Q: The target is a minor tail protein from Caudoviricetes, possibly just one domain of it: MSDTRKLGTIVTETPVTIEDVNSSRLELKVGGKIIAVAEKDTWRDDGNWTVSPTAITYVNGFIVVSESEAEDALEDLGLLYMSLKRGEL

The starting design is this nanobody: QVQLVESGGGLVQAGGSLRLSCAASGFTFDPLLMAWYRQAPGKQRELVAAIDKYIGTYYADFVKGRFTISRGNAKNTVYLQMNSLSVEDTAVYYCATGNYGSSGTIKLYWGQGTQVTVSS

How does it sit on the target?

A: The structures here are computed, so every effect on binding is a prediction, not a measurement. Numbering runs sequentially along each chain, without an antibody scheme.

The nanobody's CDR2 rests on a helical surface, with Y54 against target F62, V64, E69, D72 and A73, and I55 against target V59, D76, L77 and L80. Binder D52 sits near target D76, a like charge. In and just after CDR3, G104, I106, L108 and W110 form backbone hydrogen bonds with target V16, T12, I10 and G8, along a strand and its adjoining loop.

Q: What happens with Y54→R, I55→P and G104→M?

A: This mutant is predicted to impair binding severely. It has no reliable placement, so its contacts are unknown. Arginine brings charge to a partly nonpolar patch, proline constrains CDR2, and methionine replaces a flexible glycine paired with target V16. Any could be responsible.

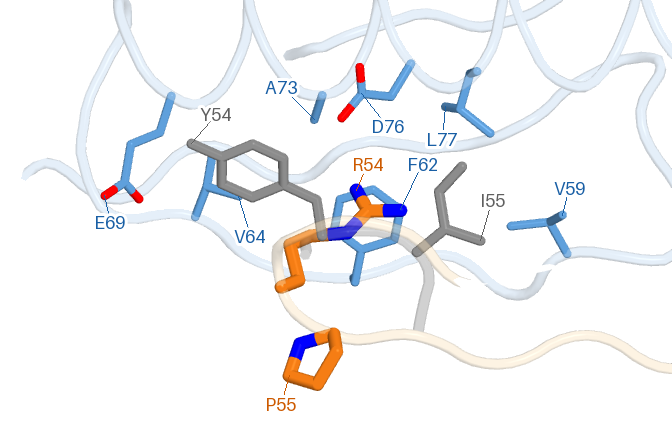
Y54→R and I55→P are overlaid on the earlier pose near target F62, E69 and L77, with old side chains gray, new ones orange and target residues blue. Here and below, any dashes link polar atoms that lie close in one sampled model; the text counts only contacts that most of the models share.

Q: What about T105→Q and I106→V in CDR3?

A: The modelled interface improves, and this becomes the running best. Q105 still touches target V11, while V106 keeps the hydrogen bonds to target T12 and the packing against V16, L79 and M82. Binder Y100 gains a hydrogen bond to the target's L79 backbone. The loop may settle more snugly, though neither edit can be credited alone.

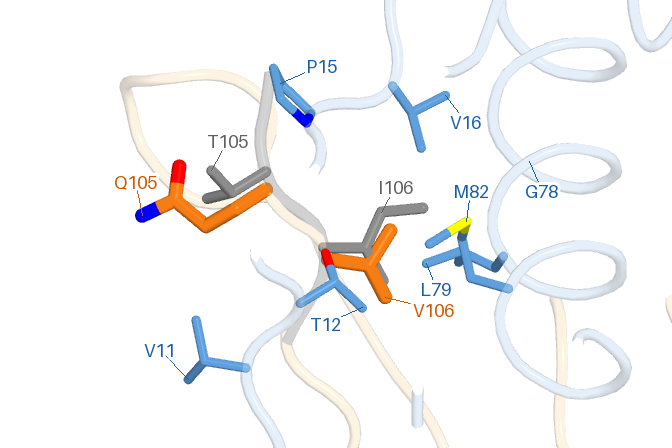
I106→V and T105→Q are shown with target V11, T12, L79 and M82.

Q: And S103→F with K107→V?

A: That is a large predicted loss. Beforehand, S103 only grazes target P15 and K107 lies against target V11; afterwards, no trustworthy pose emerges. A bulky ring may not fit this part of CDR3, but the two effects cannot be separated here.

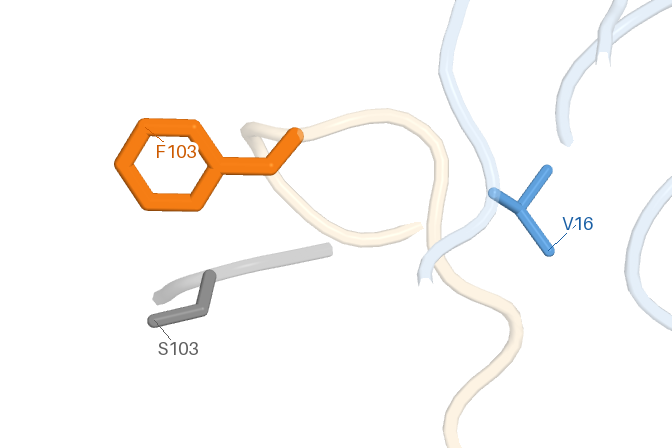
S103→F is overlaid on the earlier pose beside target V16.

Q: How do D52→A and Y100→A fare?

A: They score below the running best. A52 still touches target D76, without the charge repulsion. A100, however, gives up the ring's packing on target V16, E75 and L79, leaving only a backbone hydrogen bond to E75. Binder V106 also loses target L79. Removing the tyrosine plausibly outweighs any electrostatic relief.

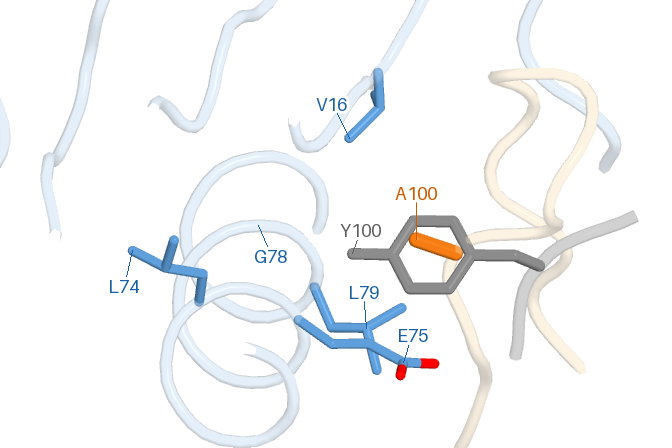
Y100→A is shown with target V16, E75 and L79.

Q: What do Y54→F, Y58→G and L108→T do?

A: The modelled interface deteriorates. F54 keeps the tyrosine's contacts, but G58 loses the packing on target L80 and L84, and T108 loses the backbone pairing with target I10. The pose shifts, taking Q105 off target V11 and breaking V106's bonds to target T12. That suggests trouble at binder position 58 or 108.

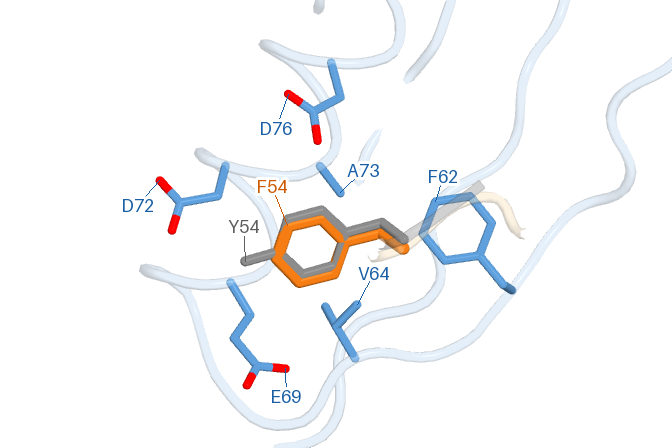
Y54→F is shown among target F62, V64, E69, D72 and A73.

Q: What about D52→F with K107→V?

A: The pair is predicted to improve binding, and both edits carry forward. F52 removes the negative charge beside target D76 and reaches target L79 and L80, leucines that suit a nonpolar ring. V107 touches target V11 as lysine does. Nearby, binder L32 gains target L79, binder L33 loses target L80, and Y54 trades target F62 and V64 for packing and a backbone hydrogen bond with D76. F52 looks the likelier contributor, though it is not isolated.

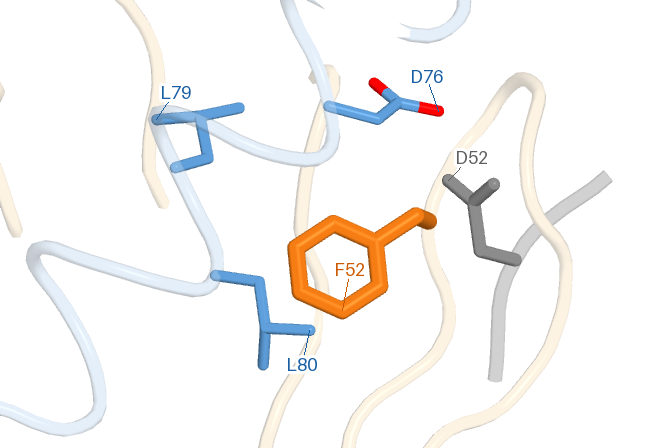
D52→F is shown with target D76, L79 and L80.

Q: And Q105→L with V106→A?

A: They are predicted to diminish binding. L105 extends beyond target V11 to E13, T14 and P15. A106 retains its backbone bonds and target M82, but stops packing against target T12 and L79. Wider contact along the loop apparently cannot make up for a less filled nonpolar site.

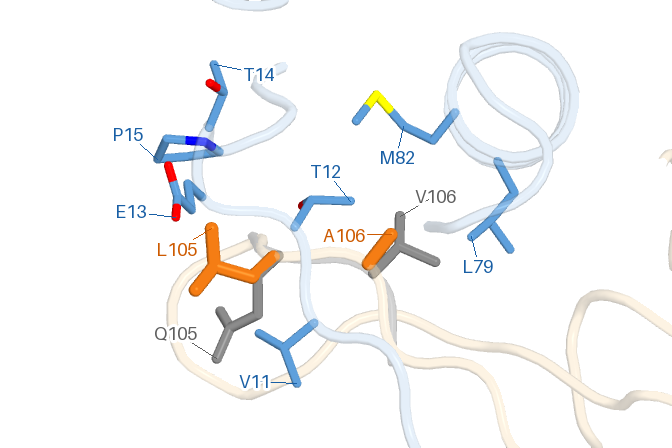
V106→A and Q105→L are shown with target V11, T12, P15, L79 and M82.

Q: What comes of F52→Y and Y54→W?

A: A predicted loss. Y52 keeps the phenylalanine's contacts and adds a hydrogen bond to target S83, while W54 still meets target D72 and D76. However, binder Y37 loses its own bond to S83, and I55 loses target L77. The larger side chains may unsettle their neighbours.

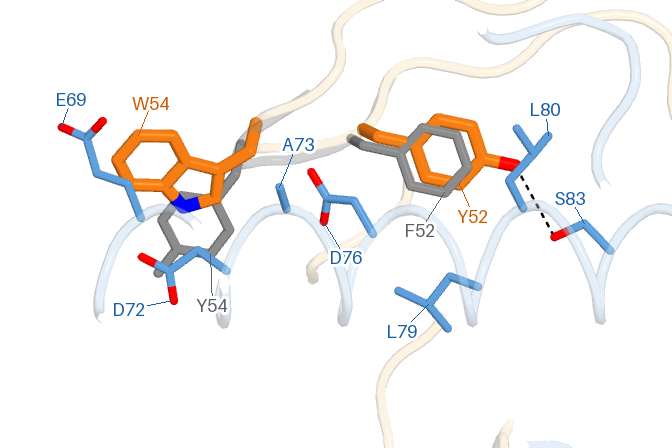
F52→Y and Y54→W are shown with target D72, D76, L80 and S83.

Q: How about I55→V and N99→T?

A: This mutant scores below the running best. V55 exchanges target A73 for F62, and position 99 only brushes target L79 either way. Binder Y54 gains a hydrogen bond to target D72 and contact with A73, while binder D61 loses target Y58. These mixed changes do not explain the result.

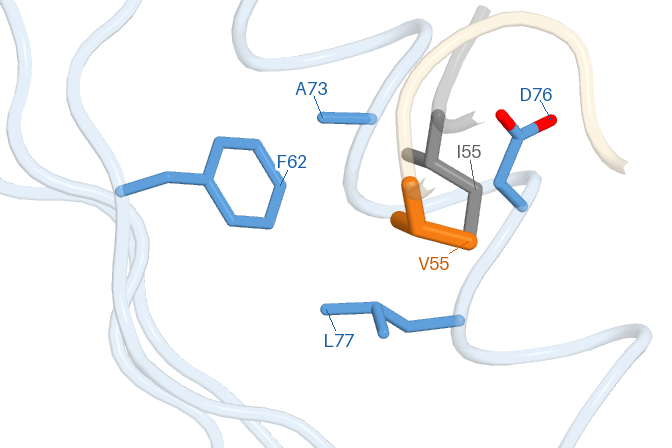
I55→V is shown with target F62, A73, D76 and L77.

Q: What if F52→Y comes with Q105→I?

A: The modelled interface deteriorates sharply. Y52 meets the same target D76, L79 and L80, and I105 keeps target V11 while adding T12. Nothing in those contacts accounts for so large a drop.

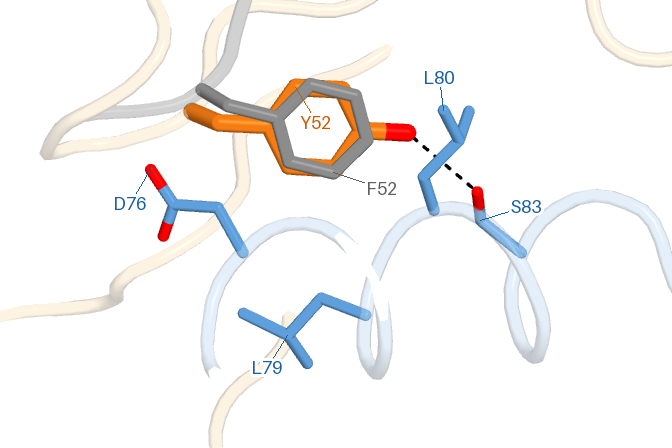
F52→Y is shown beside target D76, L79, L80 and S83.

Q: And L32→Y with Y109→R?

A: Predicted binding is essentially unchanged, so the running best stays. In CDR1, Y32 rests on target L79 as leucine does. R109 replaces packing against target T9 with a hydrogen bond to it. Both positions seem tolerant, unless the effects cancel.

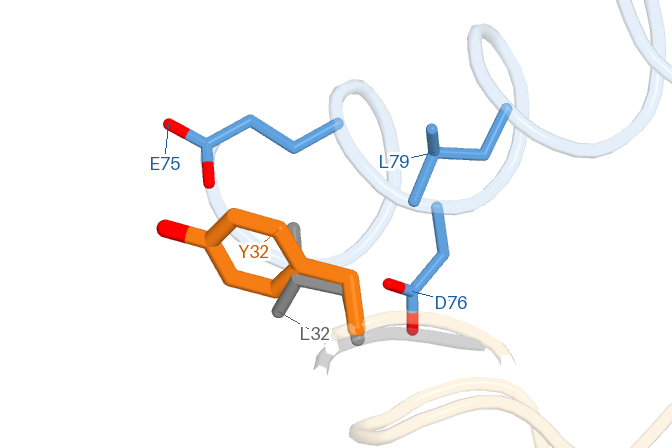
L32→Y is shown with target E75, D76 and L79.

Q: What about F52→Y with Q105→N?

A: It is predicted to impair binding. Both positions keep their partners, but binder Y37 loses its hydrogen bond to target S83, and binder D61 loses target Y58. All three Y52 mutants fall behind, suggesting that the hydroxyl is unwelcome, although each carries another edit.

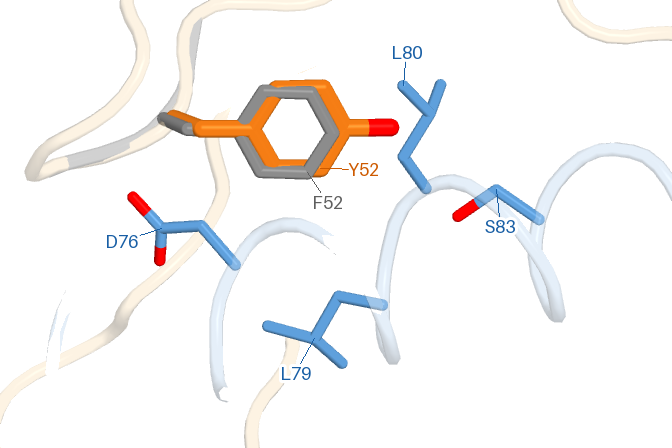
F52→Y is drawn against target D76, L79, L80 and S83.

Q: How do L33→M, K53→P and Y54→I fare?

A: They are predicted to boost binding, and all three join the running best. M33 lies against target S83, which leucine scarcely reaches. I54 keeps target D72 and the backbone bond to D76, trading packing on D76 for E69 and A73. P53, like lysine, hardly touches the target, but may stiffen CDR2. Binder V2 gains target L7 and I55 gains target F62, while Y37 loses a hydrogen bond to target S83. The gain belongs to the combination.

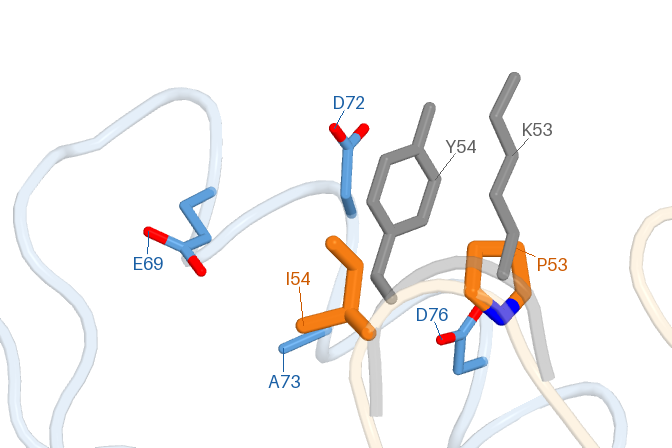
Y54→I and K53→P are shown with target E69, D72, A73 and D76.

Q: What follows from L32→H and Q105→G?

A: The result is a predicted loss. H32 leaves target L79, and G105 has no side chain to lay against target V11. Binder V2 and M33 lose target L7 and S83, respectively, although Y100 gains target G78. Reduced packing and a looser CDR3 are both plausible causes.

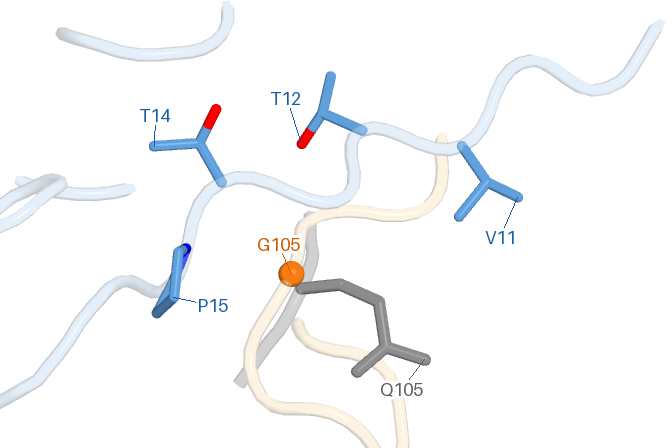
Q105→G is shown with target V11, T12, T14 and P15.

Q: And F52→N with N99→Y?

A: This mutant scores far below the running best and cannot be placed with confidence. Asparagine removes the ring covering target D76, L79 and L80, while tyrosine adds bulk where N99 just skims target L79. Lost packing or crowding could be to blame.

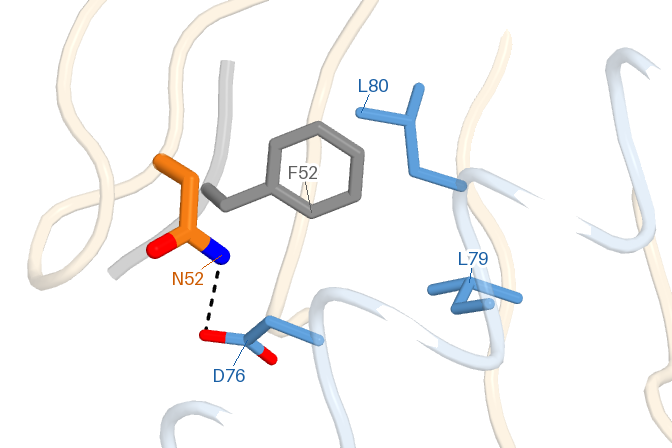
F52→N is shown with target D76, L79 and L80.

Q: What about L32→V, I54→V and I55→M?

A: They are predicted to diminish binding. V32 keeps target L79, but V54 loses target E69 and M55 loses target A73, even as binder Y58 gains target V59. All three remain nonpolar, so side-chain shape probably matters too.

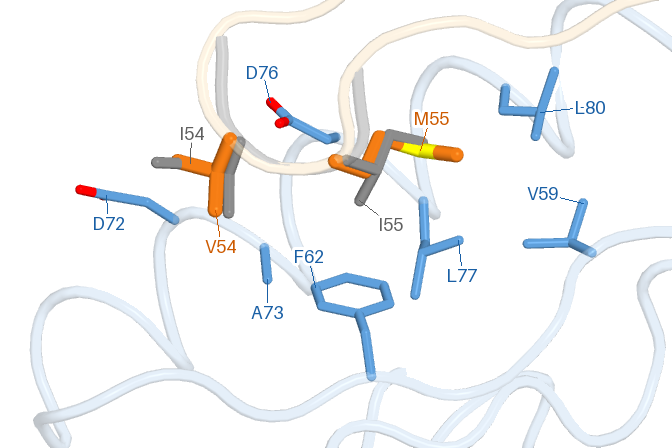
I55→M and I54→V are shown with target F62, D72, A73, D76 and L77.

Q: Which design is best overall?

A: The one carrying L33→M, D52→F, K53→P, Y54→I, T105→Q, I106→V and K107→V, a large predicted gain over the start. Its sequence is: QVQLVESGGGLVQAGGSLRLSCAASGFTFDPLMMAWYRQAPGKQRELVAAIFPIIGTYYADFVKGRFTISRGNAKNTVYLQMNSLSVEDTAVYYCATGNYGSSGQVVLYWGQGTQVTVSS

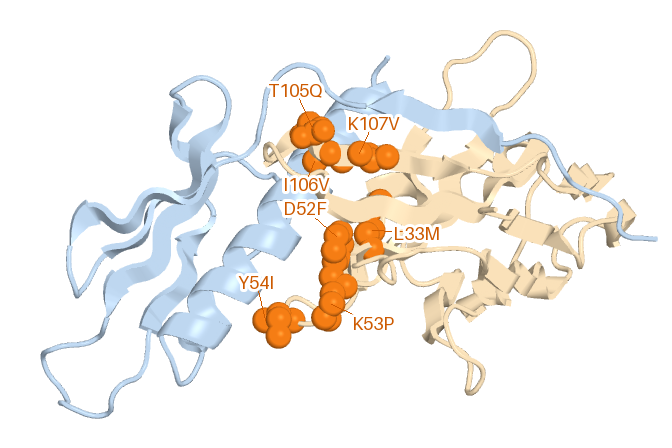
The whole final complex shows the target in pale blue and the binder in pale orange, with side chains that differ from the start as orange spheres.

Q: What does this target want from a binder?

A: The predictions favor nonpolar cover for its helical face. Binder F52 lies over target D76, L79 and L80, I54 and I55 cover the patch around target A73 and L77, and binder Y58 meets target L80 and L84. L32 and M33 add contacts from CDR1.

They also favor the binder's Y100 ring against target V16, E75 and L79, glutamine at 105 beside target V11, and valine at 106 against target L79 and M82. Backbone pairing through binder 104, 106, 108 and 110 holds the target's strand and loop.

The models disfavor acidic or polar groups at binder 52, even tyrosine's hydroxyl, along with very small residues at 58, 100, 105 or 106 and edits that disturb that pairing. Since every mutant combines edits, each of these preferences remains an inference.